Side-chain edits in a minibinder for a Clostridium DUF2283 domain-containing protein

The site on this DUF2283 domain-containing protein from Clostridium posed a mixed chemical problem. Its strands and loops presented aromatic and aliphatic side chains alongside amides, acids and lysines, so a binder had to cover nonpolar surface without stranding polar groups. All structures and binding outcomes here were predicted from models, and none was measured.

Target sequence: MKITFEKLSNFSLIYIKLKESNVKVKTIQDPLCELLFDKDNKWIGINIFNESKCCDEFILPKVKRRGNINVQQTDEMVTILFNEMTNTYSKREELCNVDYNENEFLGIELILKDFNCNTEVIEAFTIFS

Starting 70-residue binder: MPKYNPDEELTDEQFEIYRQASNALKQDYGVIPDKEQSAELVGLVVENAGDVDAIVEDFVEEYGIEPKEV

The two are predicted to dock like this:
């Protein structure tokens, strides 16, 4: 797992890459997500919801197991935890973009206005610019 | 000097236009802008707020980006 985190203007451009792909990437745009924080405002994970607001066929792709990251998937959502043993203290609701190919979850794009967090947990995965 | 300032703060409306343009680039061209390209996209949004299609068209022309095949 690799995270790119860039600040530009008053917003943040964030990409969570779960897998490299040599084929064309498809995108599910604007599923609801929740960014998860601990009591010290550390970003510790994300929930991505399988929502159907305008049609009955919105289905999140399957996430294959990735090394040491904690990923859980149900029919209703995907949970990615960056740290195994941290309790969620607060959540921030956002829209994201989900990249996939042939039912495989490849990555998550976040474009967030006025986003500030403690990056200690994600530093092991992140290229900052 | 460039005619746009990449450090300029976006309003809520301009931010939504930026987000829509970024989504369109991804959907239609398979492109995620790098840092320099993202700053250019901010400048295009500031200049042409409210015309997502024109912003995307100018962006892909500037960088020579081809539409992705369905």
């Amino acid at each position: 797992m690799k995270i790119t985190f860039e600040k530009l203007s008053n917003f943040s451009l964030i990409y969570i890459k779960l897998k490299e792909s040599n084929v064309k990437v498809k995108t599910i745009q604007d599923p609801l997500c929740e960014l998860l924080f601990d009591k010290d405002n550390k970003w510790i994970g994300i929930n991505i919801f399988n929502e159907s607001k305008c049609c009955d066929e919105f289905i999140l792709p399957k996430v294959k197991r990735r090394g040491n990251i904690n990923v859980q998937q149900t029919d209703e959502m995907v949970t990615i935890l960056f740290n195994e043993m941290t309790n969620t203290y607060s959540k921030r609701e956002e829209l994201c973009n989900v990249d996939y190919n042939e039912n495989e979850f490849l990555g998550i794009e976040l474009i967030l206005k006025d986003f500030n967090c403690n990056t200690e947990v994600i530093e092991a995965f992140t290229i900052f610019s | 000097m460039p005619k746009y300032n990449p450090d300029e703060e976006l309003t809520d409306e301009q931010f939504e236009i930026y987000r829509q343009a970024s989504n369109a680039l991804k959907q239609d061209y398979g492109v995620i802008p790098d840092k320099e390209q993202s700053a250019e996209l901010v400048g295009l949004v500031v200049e042409n707020a409210g015309d997502v299609d024109a912003i995307v068209e100018d962006f892909v022309e500037e960088y020579g980006i081809e539409p992705k095949e369905v």

Each step edited the best design so far, called the parent.

Step 1 combined P6G and E69D in loops, D12R in helix 1 and S38T in helix 2. Their predicted effect was much weaker binding. The variant could not be placed reliably on the target. Binder Asp12 had formed a salt bridge with target Lys113, while the other positions made only marginal contact. An arginine facing that lysine may have been repelled, but D12R was not tested alone.

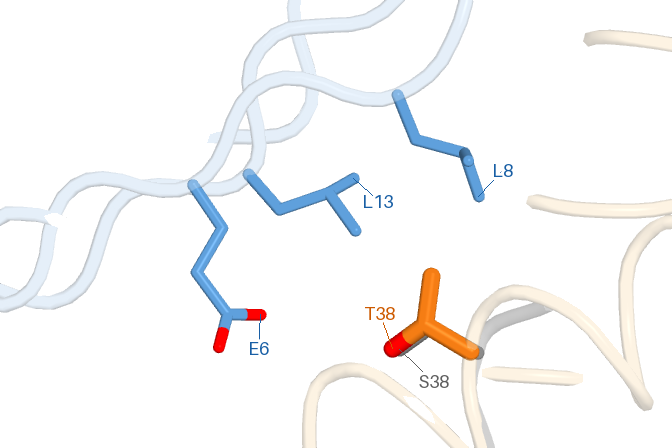
S38T near target Glu6, Leu8 and Leu13, with the old side chain gray, the new one orange and target residues blue. The close-ups each come from a single predicted structure, whose polar contacts are dashed; a bond that most other predictions lack is treated as absent in the text.

In step 2, predicted binding by the L10S, N23H, V42M and E69D variant fell far behind the parent's, and no dependable pose emerged. The binder's loop residue Leu10 and helix 2 residue Val42 had both rested on target Phe11, and its Asn23, in helix 1, had hydrogen-bonded to target Gln29 and Asn97. Nonpolar and polar contacts were both at stake, so the cause remained open.

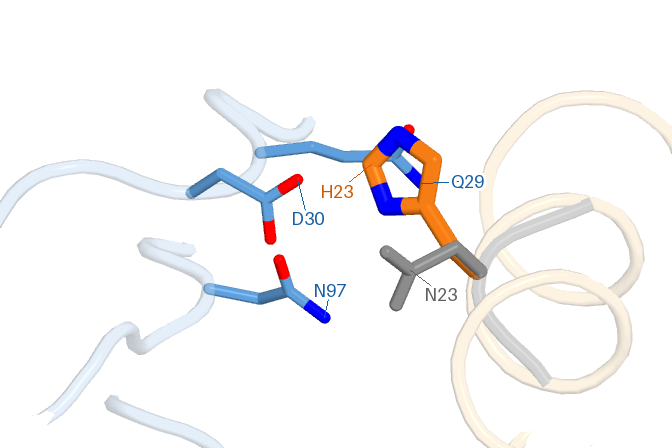
N23H, overlaid on the parent's pose, with target Gln29, Asp30 and Asn97.

Step 3 tested N23T alone. Judged against the parent, its modeled hold was far looser, again without a credible pose. Threonine is shorter than asparagine, branches near the backbone and lacks the amide, so it probably could not reproduce the hydrogen bonding to target Gln29 and Asn97.

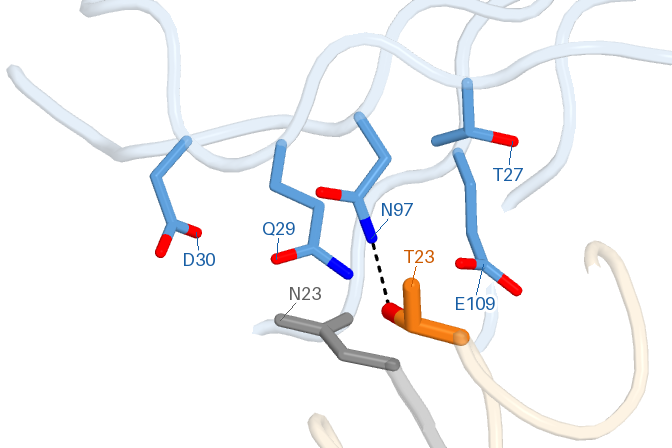
N23T with target Thr27, Gln29, Asp30, Asn97 and Glu109.

In step 4, E8L, D12E and E69D together seemed unfavorable to predicted binding. The binder's Leu8, in a loop, kept the backbone hydrogen bond to target Ser9, and its Glu12 kept the salt bridge to target Lys113 while adding packing there. Only a faint contact between binder position 69 and target Lys24 disappeared, so the contacts did not explain the decline.

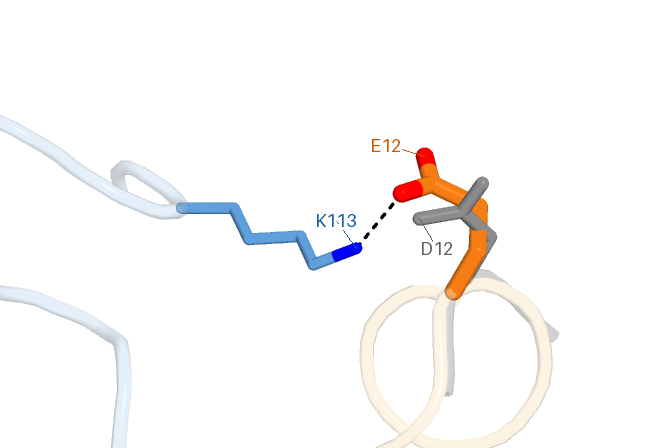
D12E beside target Lys113.

Step 5 placed A39I in helix 2, and predicted binding became neither stronger nor weaker. Isoleucine packed against target Leu8, which alanine had only grazed, and binder Lys35 settled against target Glu6. The extra contact brought no evident benefit, and the edit was not kept.

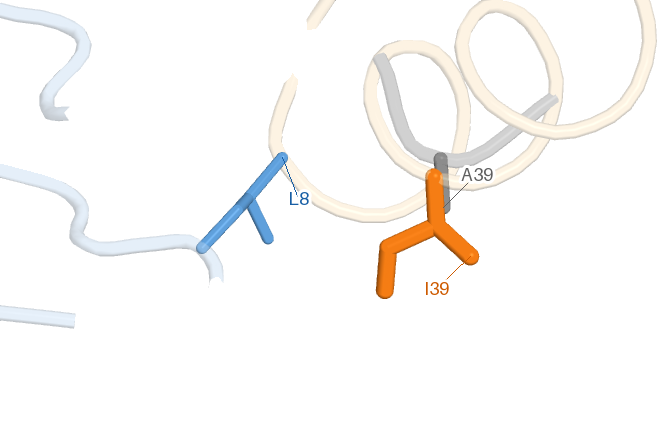
A39I beside target Leu8.

In step 6, predicted binding by the I32R variant surpassed the parent's. From the loop between the helices, isoleucine had scarcely reached target Tyr15 and Glu109, whereas arginine packed against both. Its length and a positive charge near an acid plausibly suited this spot, although no salt bridge appeared in this model. This variant became the parent.

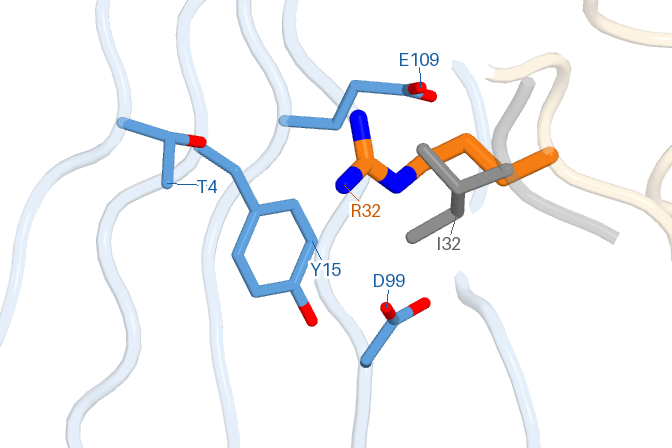
I32R with target Thr4, Tyr15, Asp99 and Glu109.

Step 7 made R32N at the same loop position, and the modeled hold was looser than the parent's. Asparagine made no lasting contact, giving up the packing on target Tyr15 and Glu109. Polarity alone apparently could not replace arginine's reach and charge.

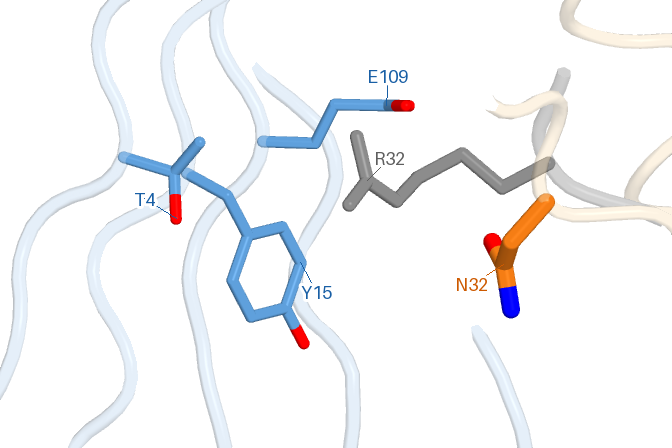
R32N with target Thr4, Tyr15 and Glu109.

Step 8 joined E8K and L10K in the N-terminal loop with F15I and K26G in helix 1, a set that appeared unfavorable to predicted binding. Binder Lys10 lost hold of target Asn10 and Phe11, and binder Lys8 approached the like-charged target Lys113. Unlike phenylalanine, binder Ile15 did not pack on target Ile111 or Leu112, and glycine at 26 removed the salt bridges to target Asp99 and Glu109. The pose shifted, and new contacts elsewhere evidently did not compensate.

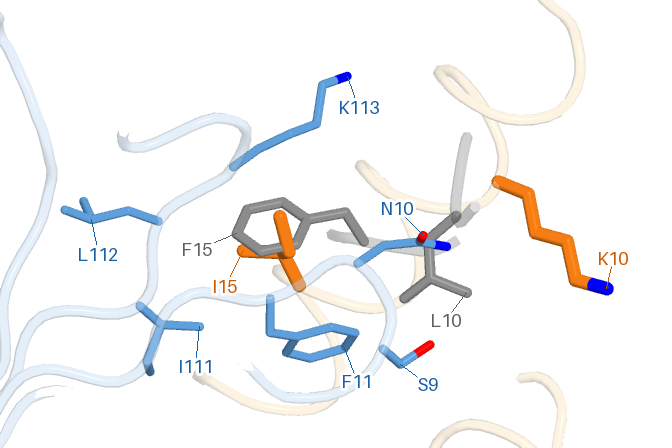
F15I and L10K with target Ser9, Asn10, Phe11, Ile111, Leu112 and Lys113.

Step 9 combined E8D, D12E, F15L and Q27N, and the computed effect was much weaker binding. Binder positions 8 and 12 kept their bonds, and its Asn27, in helix 1, gained hydrogen bonds to target Thr27 and the Val25 backbone. However, binder Leu15 no longer covered target Ile111 and Leu112, and binder Asn23 lost hydrogen bonds to target Gln29 and Asp30. As in step 8, the result suggested a need for the broad ring at 15, without isolating it.

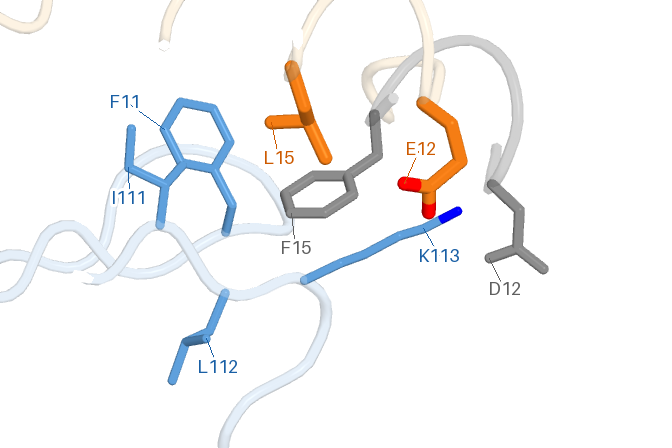
F15L and D12E with target Phe11, Ile111, Leu112 and Lys113.

In step 10, computed binding by the Y18F variant resembled the parent's. Both rings packed from helix 1 onto target Phe11 and Ile111, and phenylalanine also met target Leu13. The hydroxyl seemed dispensable on this nonpolar patch, and the parent was retained.

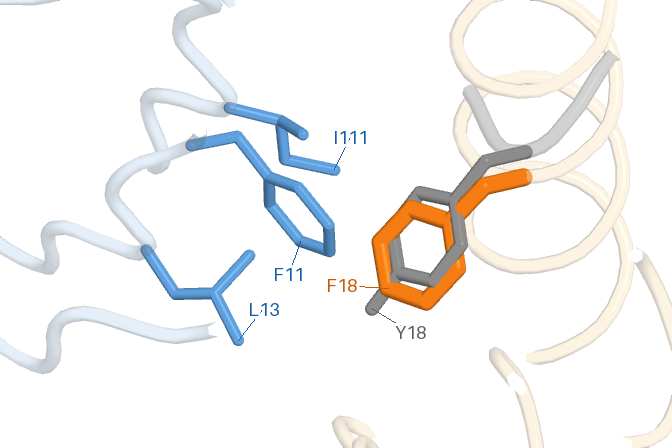
Y18F against target Phe11, Leu13 and Ile111.

Step 11 tested D7N, whose modeled hold was neither firmer nor looser than the parent's. Neither side chain at this loop position engaged the target consistently, which probably explained why removing the charge mattered little. The edit was set aside.

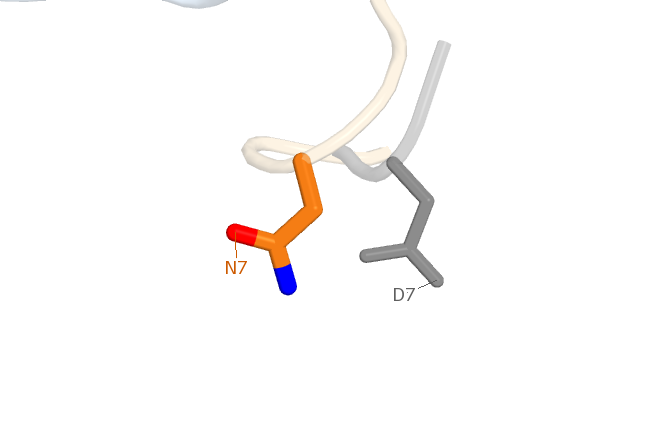
D7N, with no target residue close enough to be drawn.

In step 12, E9H, R19Y, R32Y and K35Q together appeared highly unfavorable to predicted binding. In the binder's loops, His9 still packed on target Asn10, and Tyr32 lay against target Tyr15 and Glu109 while hydrogen-bonding to Asp99. Its Gln35, in helix 2, packed on target Glu6. In helix 1, however, Tyr19 traded a salt bridge to target Asp30 for a hydrogen bond, and Asn23 lost its bond to that acid. Stripping positive charge from positions facing target acids may have outweighed the added packing.

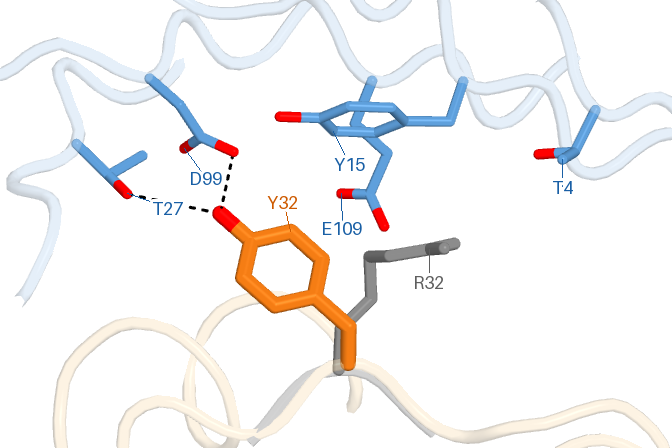
R32Y with target Thr4, Tyr15, Thr27, Asp99 and Glu109.

Step 13 combined L10I, Y18G, N23E and R32I, and the predicted effect was far weaker binding. No trustworthy pose was found. The edits removed the ring that had covered target Phe11 and Ile111, put an acid where the binder had bonded to target Asp30, and undid the arginine from step 6. Any of these could have contributed.

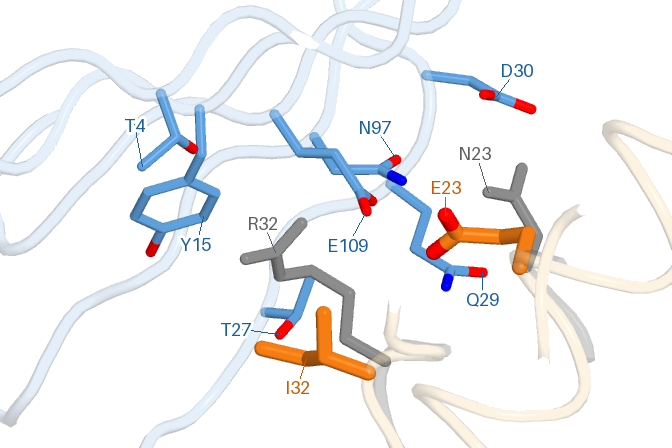
N23E and R32I, overlaid on the parent's pose, with target Tyr15, Gln29, Asp30, Asn97 and Glu109.

In step 14, predicted binding by the N23H, K26V and K35S variant trailed the parent's. Binder His23 hydrogen-bonded to target Gln29 and Asn97 but not Asp30, showing that histidine could be accommodated here. Binder Val26 still packed on target Thr27 but could not pair with Asp99 and Glu109. Binder Arg32 took up those salt bridges and binder Ser35 bonded to target Glu6, apparently without making up the loss.

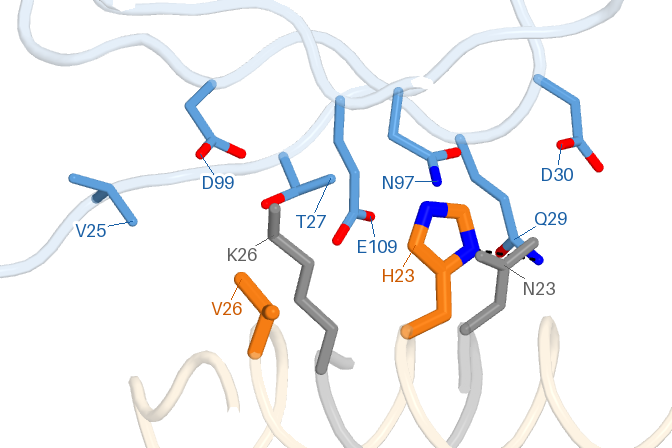
N23H and K26V with target Thr27, Gln29, Asp30, Asn97, Asp99 and Glu109.

Step 15 combined Y18F, K26R and V42A, and the modeled hold was firmer than the parent's. Binder Arg26 preserved the salt bridges to target Asp99 and Glu109 and hydrogen-bonded to target Thr27, where lysine had only packed. Binder Phe18 again met target Leu13. Binder Ala42 stayed on target Phe11 but left Leu8, which binder Lys35 now contacted along with target Glu6 and Ser129. Since Y18F alone had been neutral, the other edits or the combination probably mattered. All three were carried forward.

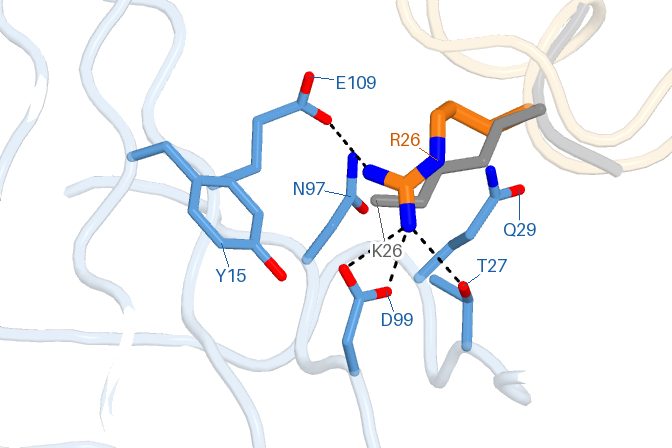
K26R with target Tyr15, Thr27, Gln29, Asn97, Asp99 and Glu109.

In step 16, D34F, in the loop just before helix 2, appeared highly unfavorable to predicted binding. Phenylalanine packed on target Glu6, which aspartate had only brushed. Neighboring binder Lys35 gained a backbone hydrogen bond to that glutamate, but lost its packing on target Glu6 and Leu8 and its bond to the target Lys7 backbone. The bulky ring may have displaced a more useful side chain.

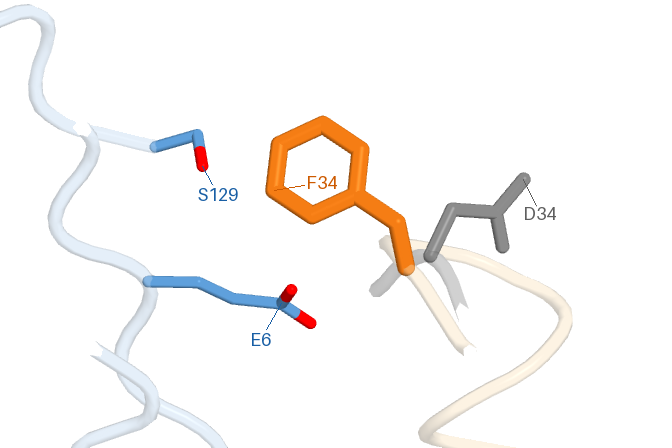
D34F with target Glu6 and Ser129.

Step 17 combined M1G, D7N and P33M in loops with S38A in helix 2, and the predicted effect was stronger binding. Binder Ala38 packed on target Leu8 and Leu13, which serine had hardly met, plausibly because a methyl group suited the leucines better than a hydroxyl. Binder Met33 only skimmed target Glu6 and Leu13, and positions 1 and 7 made little or no contact. Binder Arg19 lost its packing on target Ile111, and binder Asp12 neared the like-charged target Asp114. No single edit could be credited, and all four were kept.

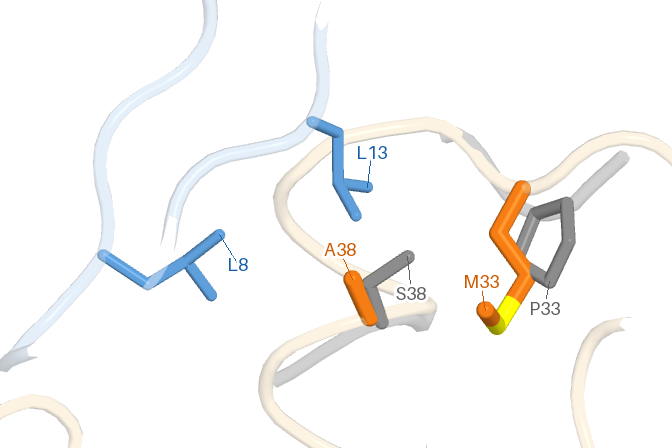
S38A and P33M with target Leu8 and Leu13.

That variant was the best overall. It carried M1G, D7N, Y18F, K26R, I32R, P33M, S38A and V42A, had a confidently modeled interface, and was predicted to bind far better than the starting design.

Final sequence: GPKYNPNEELTDEQFEIFRQASNALRQDYGVRMDKEQAAELAGLVVENAGDVDAIVEDFVEEYGIEPKEV

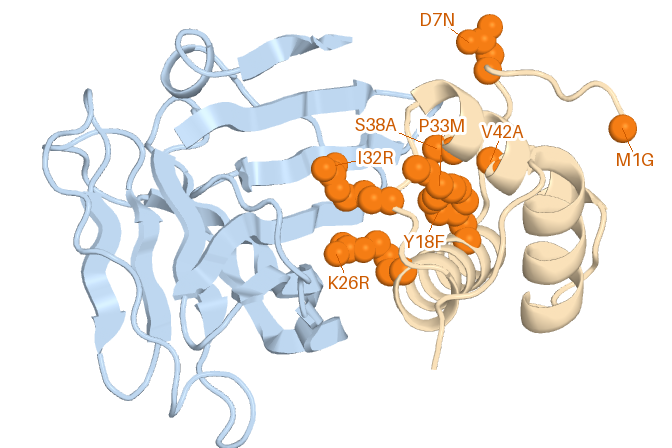
The final complex, with the target pale blue, the binder pale orange and side chains that differ from the start as orange spheres.

The predictions favored a nonpolar binder patch over target Phe11, Leu13 and Ile111, formed by Leu10, Phe15 and either Phe or Tyr at 18, with alanines at 38 and 42 alongside. Around it they favored complementary charges: binder Asp12 facing target Lys113, Arg19 facing target Asp30, Arg26 facing target Asp99 and Glu109, and Lys35 beside target Glu6. Most of these preferences rested on contacts and combined edits. Single edits gave firmer support to binder Asn23, whose hydrogen bonds reached target Gln29, Asp30 and Asn97, and to the long, basic Arg32 against target Tyr15 and Glu109.

The predictions argued against threonine at binder position 23, asparagine at 32 and a bulky ring at 34. Less directly, they argued against shrinking the ring at 15, removing positive charge opposite the target's acids, or bringing it near target Lys113.